Designing a nanobody against inorganic diphosphatase

This site on an inorganic diphosphatase from Bacteria candidate phyla mixes aromatic rings with acidic and basic side chains, mostly on loops. Covering nonpolar surface is usually favorable, but stripping water from a charge is costly unless a suitable partner replaces it. A binder has to manage both in one small area.

Target sequence: MNYKNIPFGDFEKFNVIIEIPKGSENKYEYDEKLDAVKLQWVFKKGFGFPFDYGFIPQTLAEDNDEVDVFVIAEHSFYPNIVVECKPIGMIDVLDRGEKDNKIIAIPLADPDYSKYESLNDLFFDYKKVFKDFFKELGIQKDKKIEITGFSDKTAAIEYIKESLEKPQ

Starting nanobody: QVQLVESGGGLVQAGGSLRLSCAASGSTSRFDAMGWYRQAPGKQRELVATIILRVYILYADSVKGRFTISRDNAKNTVYLQMNSLKPEDTAVYYCRHIVPGRLGPTDYWGQGTQVTVSS

Structure prediction before any mutation:
Amino acid sequence: MNYKNIPFGDFEKFNVIIEIPKGSENKYEYDEKLDAVKLQWVFKKGFGFPFDYGFIPQTLAEDNDEVDVFVIAEHSFYPNIVVECKPIGMIDVLDRGEKDNKIIAIPLADPDYSKYESLNDLFFDYKKVFKDFFKELGIQKDKKIEITGFSDKTAAIEYIKESLEKPQ
Amino acid sequence: QVQLVESGGGLVQAGGSLRLSCAASGSTSRFDAMGWYRQAPGKQRELVATIILRVYILYADSVKGRFTISRDNAKNTVYLQMNSLKPEDTAVYYCRHIVPGRLGPTDYWGQGTQVTVSS
Repeated sequence: MNYKNIPFGDFEKFNVIIEIPKGSENKYEYDEKLDAVKLQWVFKKGFGFPFDYGFIPQTLAEDNDEVDVFVIAEHSFYPNIVVECKPIGMIDVLDRGEKDNKIIAIPLADPDYSKYESLNDLFFDYKKVFKDFFKELGIQKDKKIEITGFSDKTAAIEYIKESLEKPQ
Repeated sequence: QVQLVESGGGLVQAGGSLRLSCAASGSTSRFDAMGWYRQAPGKQRELVATIILRVYILYADSVKGRFTISRDNAKNTVYLQMNSLKPEDTAVYYCRHIVPGRLGPTDYWGQGTQVTVSS
């Protein structure tokens, strides 16, 4: 898939290219040199991604990678699919002093979640879930990942806007 | 549609053990949280333990190390093993099941089961 031809969309309906299915104990990443999703890491048994994970095309964050997104859904998606999403919030992350925030979004094609507008609409303690995930991810990959907070939908949209202003 | 049936409460001496069960009928979703809350007379209902998304376990500080929550996904049943019980654990224990819904989360609560810990 040539993701460079996939448009961003807009701030209330943006495309997410899925890399890692919900529940995967494998870390997949798109590799530009291969033009393919590549196995980057294998976690210890029992540790997987809590939700589908991917990136927003046409974005560039401070770490020179695309903006990352967790897509909240009951079912998992396959790698390389495009999911139209809206944001509901953001995980505030610093990696070596650079912002590497993660958008929390919902898929627009799922009518069961079309009315969700904020992290407080989630049925679970999202702070516990994401803090535990990133803590263990950092341990297994020997990385210091600093979660500085959780931000609302407005902050998520502003973060995406800032990332669109940095052409590749 | 969803019904929660608790069992396993009763009277026990301090230092003893009880095991609570909560069977959910009418729901098989993996996209849920299931757990236990308790309410002592004159106090607010408080979290005891919950399993989020079948994987993430959260305990109240007051029970950590003494209580263990577990879930049998095939039976859609959550268990609370309560060891080293203290008189302050005396409360009505409620099973809670939270699932997503179109207008936000949907909460289901059991009828409650009394746990009484005598000194």

All structures here are predicted, and every outcome is inferred from them, with nothing measured. Residues are numbered sequentially along each chain, not by an antibody scheme. Mutations are always in the binder, and each variant is compared with the baseline, the best design so far.

1. S29P, I57L and G104E together are strongly disfavored by the calculation. In the starting design, binder S29 in CDR1 hydrogen-bonds to target E74, while I57 and G104 only graze target K128 and Y116. Proline removes the hydroxyl and restricts the backbone, which may matter. However, the variant cannot be placed reliably on the target, and no single mutation can be blamed.

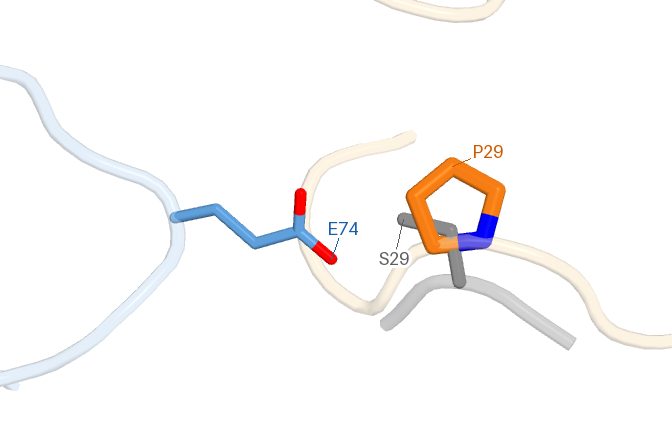
S29P near target E74, with the variant laid onto the earlier pose, the old side chain gray, the new one orange and the target blue. Each close-up shows one of several predicted models, with close polar atoms joined by dashes; the discussion ignores those that don't recur across predictions.

2. D32S makes the modelled interaction much stronger and becomes the baseline. The CDR1 aspartate hardly reaches target F123, whereas serine rests against that ring and hydrogen-bonds to target Y113. A small, neutral hydroxyl probably suits these aromatic surroundings better than a carboxylate. The pose also shifts: binder R30 gains salt bridges to target E74 and D110, and binder F31 leaves target F51, A73 and E74.

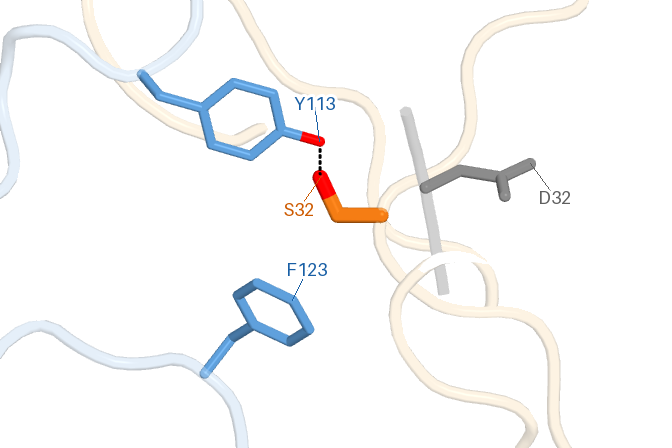
D32S with target Y113 and F123, the old binder laid onto the new pose.

3. The calculation strongly disfavors R30L with A33R and P100A. In the baseline, binder R30 pairs with target E74, D110 and D112, A33 lies against target F123, and P100 meets target D112 and Y113. The variant has no dependable pose. Losing salt bridges and putting a bulky charge beside a phenyl ring are both plausible causes.

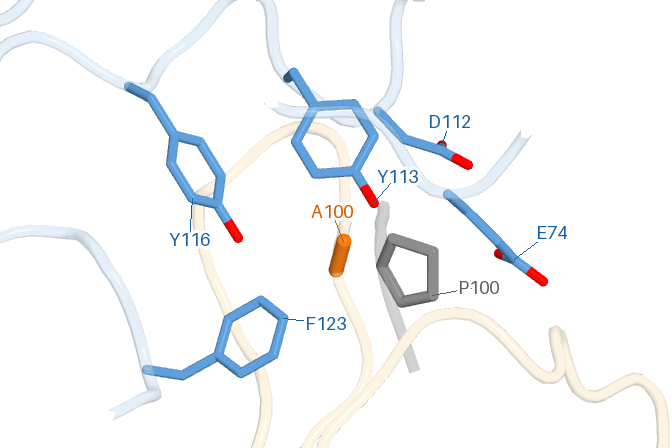
P100A with target D112, Y113, Y116 and F123.

4. With S32T and L103F, the modelled interaction gets much weaker. Threonine keeps the contact with target F123 but loses the hydrogen bond to target Y113, perhaps because its methyl group reorients the hydroxyl. In CDR3, L103 skims target K115, while phenylalanine finds no lasting partner. The salt bridge from binder D61 to target K128 also goes. The two mutations' effects cannot be separated.

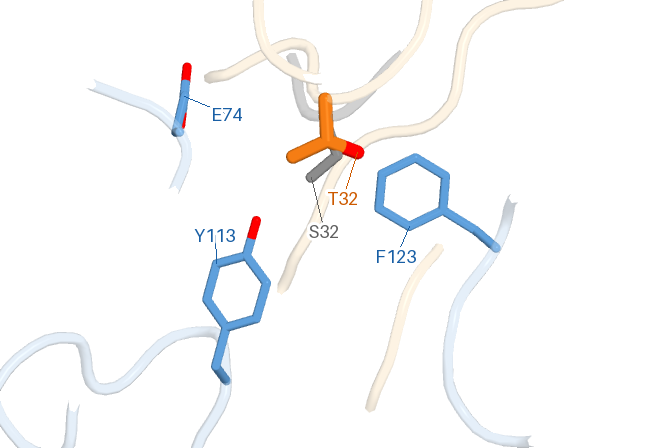
S32T beside target E74, Y113 and F123.

5. The combination of M34Q, P100A and L103E is favored by the calculation, and all three carry forward. Alanine at CDR3 position 100 keeps target Y113 but releases D112. Binder residue 34 has no stable target contact in either form, and residue 103 stays marginal to target K115. Elsewhere, binder S32 gains a hydrogen bond to target E74, and binder L58 and P105 settle against target V129 and F123, respectively. Binder R30 loses its bridges to target E74 and D110. The benefit may come from this rearrangement.

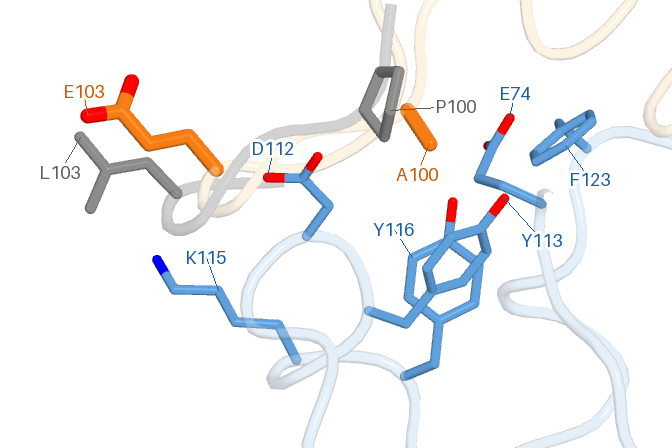
P100A and L103E with target D112, Y113, K115 and F123.

6. G104E alone weakens the modelled interaction. The CDR3 glycine has no persistent target contact, and glutamate only brushes target K115, so the contacts do not explain the loss. Glycine may permit a loop shape that glutamate resists.

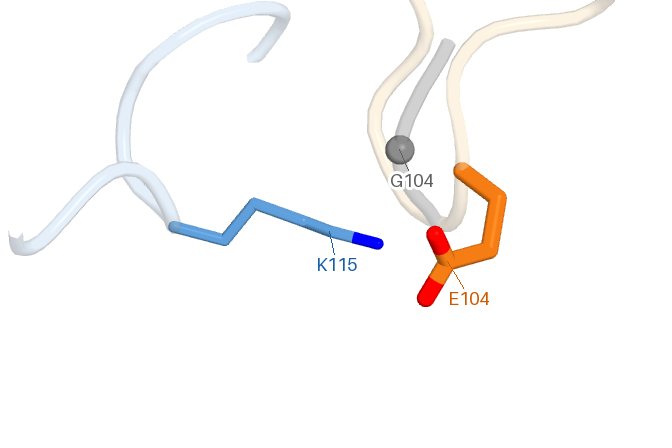
G104E near target K115.

7. A33L with I98V strengthens the modelled interaction, giving a new baseline. Alanine in CDR1 touches target F123, while leucine spans both F123 and F124. In CDR3, valine retains isoleucine's contact with target F123. Binder R96 gains a hydrogen bond to that residue's backbone, while binder L53 loses contact with it. Fuller nonpolar coverage of the rings is a likely explanation, though the mutations share the credit here.

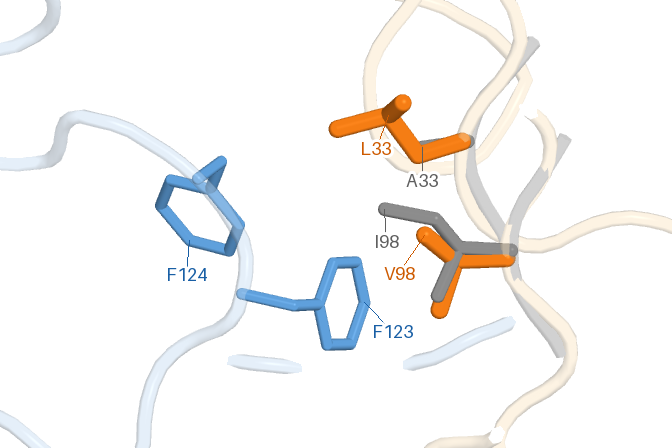
A33L and I98V with target F123 and F124.

8. R30T leaves the modelled interaction about the same and is not kept. By now binder R30 only grazes target H75, and threonine does no more at target E74. A salt bridge forms between binder E103 and target K115 as one between binder R54 and target E74 disappears. Position 30 seems peripheral in this pose, despite its earlier salt bridges.

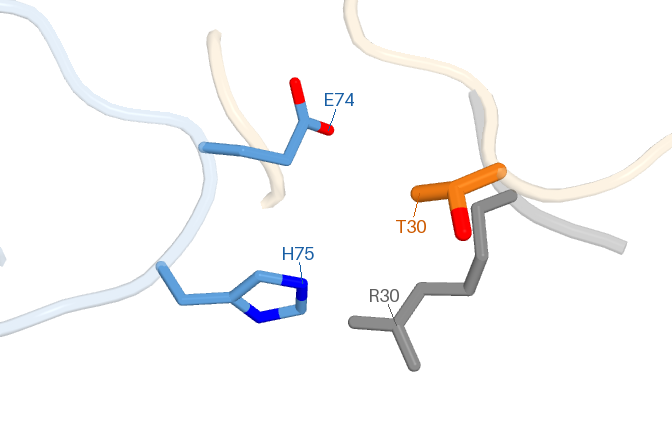
R30T near target E74 and H75.

9. The calculation is essentially indifferent to Y59F, so tyrosine stays. Either CDR2 ring scarcely reaches target K128, and phenylalanine also skims target D132. Binder R30 gains a hydrogen bond to target H75, and the salt bridges exchange as in the previous variant. The tyrosine hydroxyl appears dispensable.

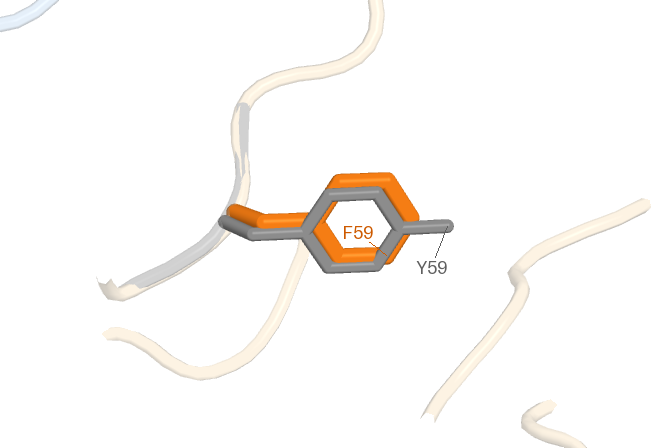
Y59F, with no target residue close enough to be drawn.

10. S32H together with A100M is heavily disfavored by the calculation. Histidine preserves serine's hydrogen bond to target E74 and its contact with F123, and methionine extends beyond target Y113 to Y116 and F123. Some neighboring contacts are gained, but binder L53 leaves target E74 and binder P105 leaves target F123. The larger side chains may crowd their neighbors, so added contact need not mean a better fit.

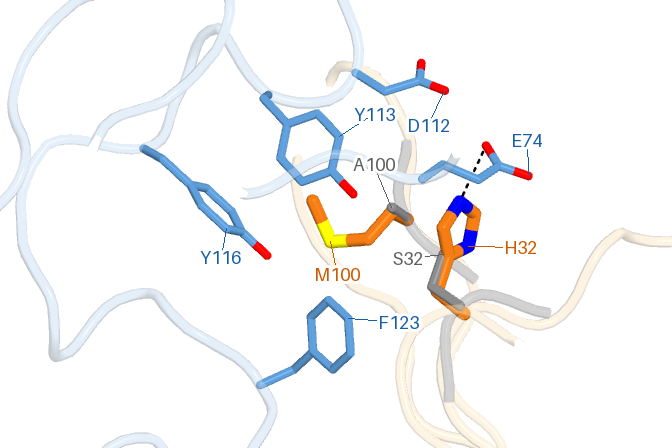
A100M and S32H among target E74, Y113, Y116 and F123.

11. L53A makes the modelled interaction far weaker. This CDR2 leucine lies against target F51, A73 and E74. Alanine keeps the backbone hydrogen bond to target K22 and now rests on that lysine, but loses the leucine's packing. Since this is a single mutation, it argues that nonpolar bulk at position 53 matters.

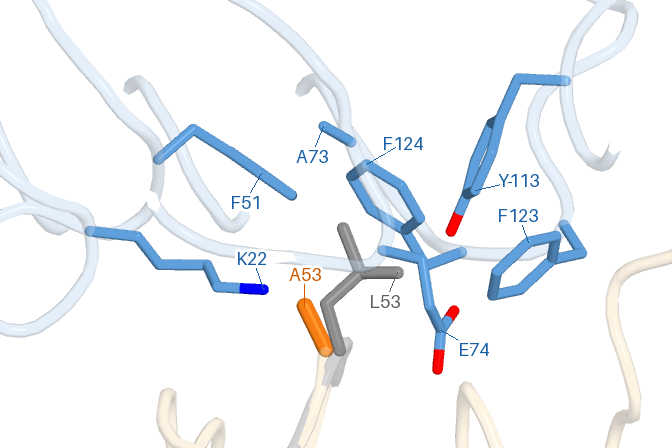
L53A with target K22, F51, A73 and E74.

12. Y59N produces no appreciable change in the modelled interaction, and the baseline stands. Asparagine, like tyrosine, hardly meets target K128, so even the ring seems unnecessary. The salt bridge from binder E103 to target K115 appears again without evident benefit, perhaps because water competes well for these charges.

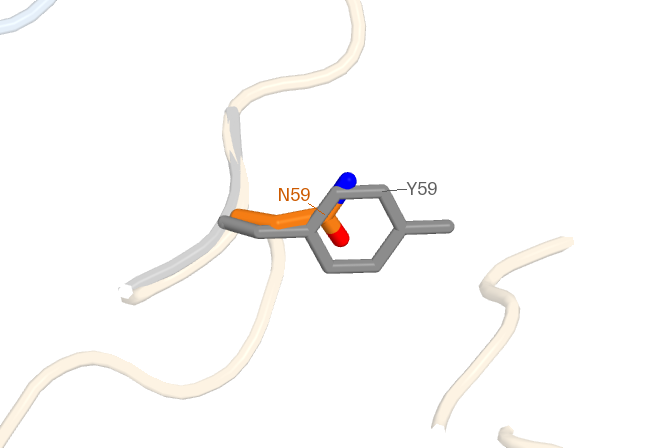
Y59N, with no target residue near enough to show.

13. For I52Y with L58P, the modelled interaction weakens sharply. Binder I52 contacts target F124, and tyrosine adds target F51 and F123. Proline, however, gives up leucine's contacts with target K128 and V129, and binder R54 loses its salt bridge to target E74. Tyrosine may be too large, or proline, which lacks a backbone NH, may disturb CDR2.

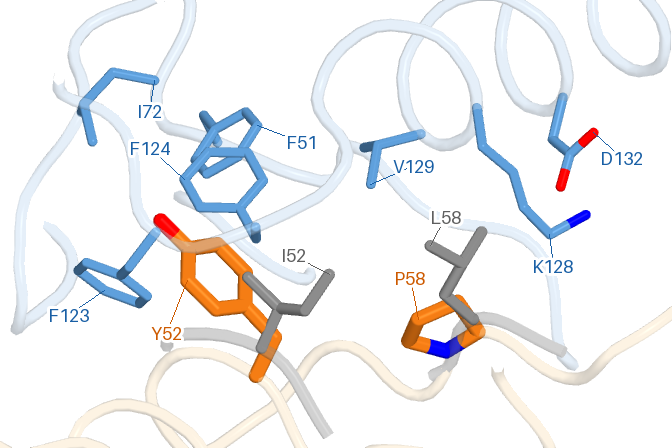
I52Y and L58P with target F51, F123, F124, K128 and V129.

14. Y59K, G101P and R102I are jointly disfavored by the calculation. Binder positions 59 and 101 remain at the fringe of the interface. Isoleucine keeps arginine's contact with target P111 and adds K115, while binder S32 gains a hydrogen bond to target Y113. These contacts do not account for the loss, although proline might constrain CDR3 unfavorably.

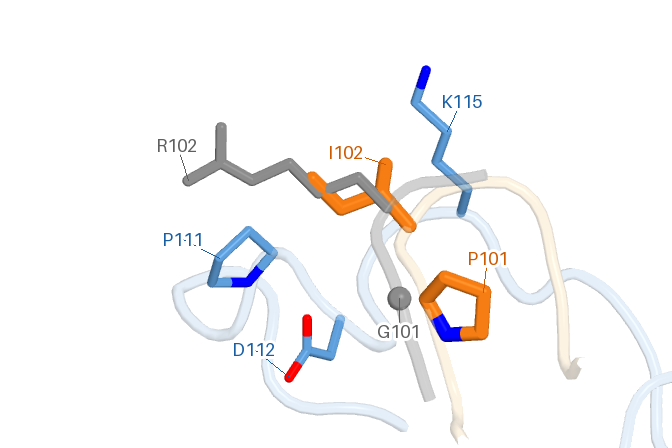
R102I and G101P near target P111, D112 and K115.

15. With L33V, the modelled interaction gets weaker. Valine still touches target F123 and F124, but its neighbors adjust: binder L53 trades target E74 for F124, and binder A100 reaches target F123. The shorter, beta-branched side chain probably fills the space less well. This supports a role for leucine itself in variant 7.

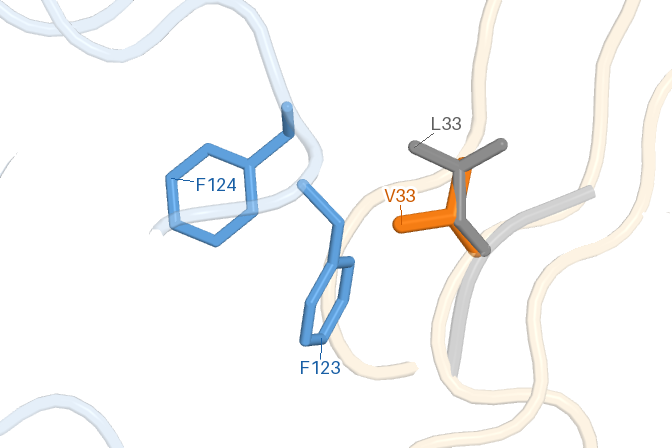
L33V against target F123 and F124.

16. L33I, Y56F and L58K together are strongly disfavored by the calculation. In the baseline, L33 covers target F123 and F124, Y56 meets target P50 and V129, and L58 meets target K128 and V129. No trustworthy pose emerges for the variant. Possible causes are the altered branching at 33, the missing hydroxyl at 56 and a new positive charge beside target K128.

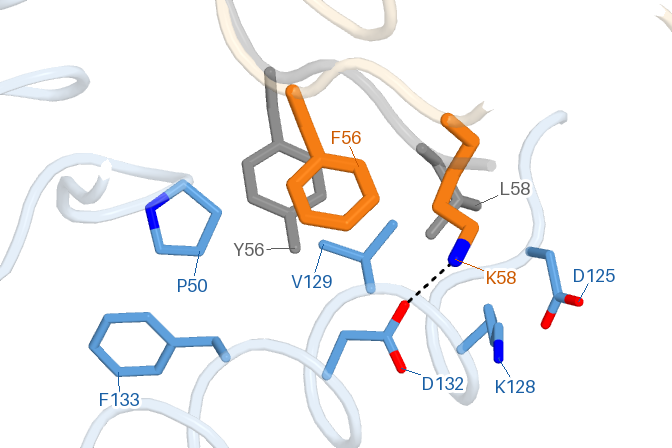
Y56F and L58K with target P50, K128, V129 and D132.

17. E103L is about neutral in the calculation, and glutamate is retained. Either side chain makes only glancing contact with target K115. This reversal suggests that the gain in variant 5 owes more to M34Q, P100A or both, although the baseline has changed since then.

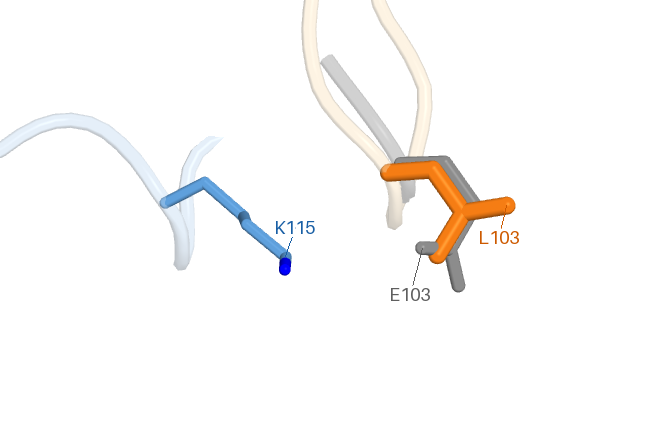
E103L near target K115.

18. Y56G gives a weaker modelled interaction. The CDR2 tyrosine lies against target P50 and V129, and glycine keeps neither contact. Binder V55 takes up target P50, and binder Y37 and L47 engage target D125. Meanwhile binder S32 loses its hydrogen bond to target E74, and binder L53 loses target F51 and its backbone bond to target K22. The ring may therefore help position the wider interface.

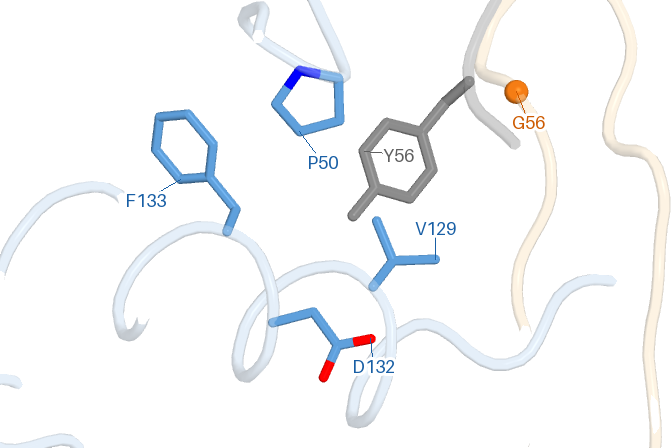
Y56G with target P50, V129, D132 and F133.

The best design overall is variant 7, which carries D32S, A33L, M34Q, I98V, P100A and L103E. Its modelled interaction is much stronger than that of the starting nanobody, and its interface is predicted with confidence.

Final sequence: QVQLVESGGGLVQAGGSLRLSCAASGSTSRFSLQGWYRQAPGKQRELVATIILRVYILYADSVKGRFTISRDNAKNTVYLQMNSLKPEDTAVYYCRHVVAGREGPTDYWGQGTQVTVSS

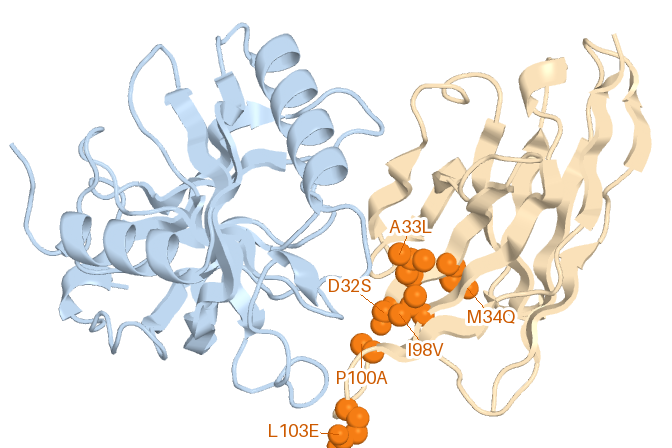
The whole final complex, with the target pale blue, the binder pale orange and the side chains that differ from the start as orange spheres.

The predictions favor a binder that covers target F123 and F124 with well-fitted, mostly nonpolar side chains. Binder L33, I52, V98 and P105 supply this cover, and leucine is preferred to valine at 33. Beside them, position 32 does best with a small, neutral serine, which touches target F123 and hydrogen-bonds to target E74.

In CDR2, the predictions favor bulk at 53 and 56: leucine against target F51, A73 and E74, and tyrosine against target P50 and V129. Binder L58 on target K128 and V129, and binder A100 on target Y113, also belong to the favored interface, though neither is tested alone. Salt bridges join binder R54 to target E74 and binder D61 to target K128. Binder positions 30, 59 and 103 tolerate the single mutations tried.

The calculation argues against aspartate at binder position 32, glutamate at 104, and trimming the side chains at 33, 53 or 56. With less certainty, because the mutations come in groups, it also discourages larger residues at 32, 52 and 100, positive charge at 33 or 58, and new prolines in the binding loops.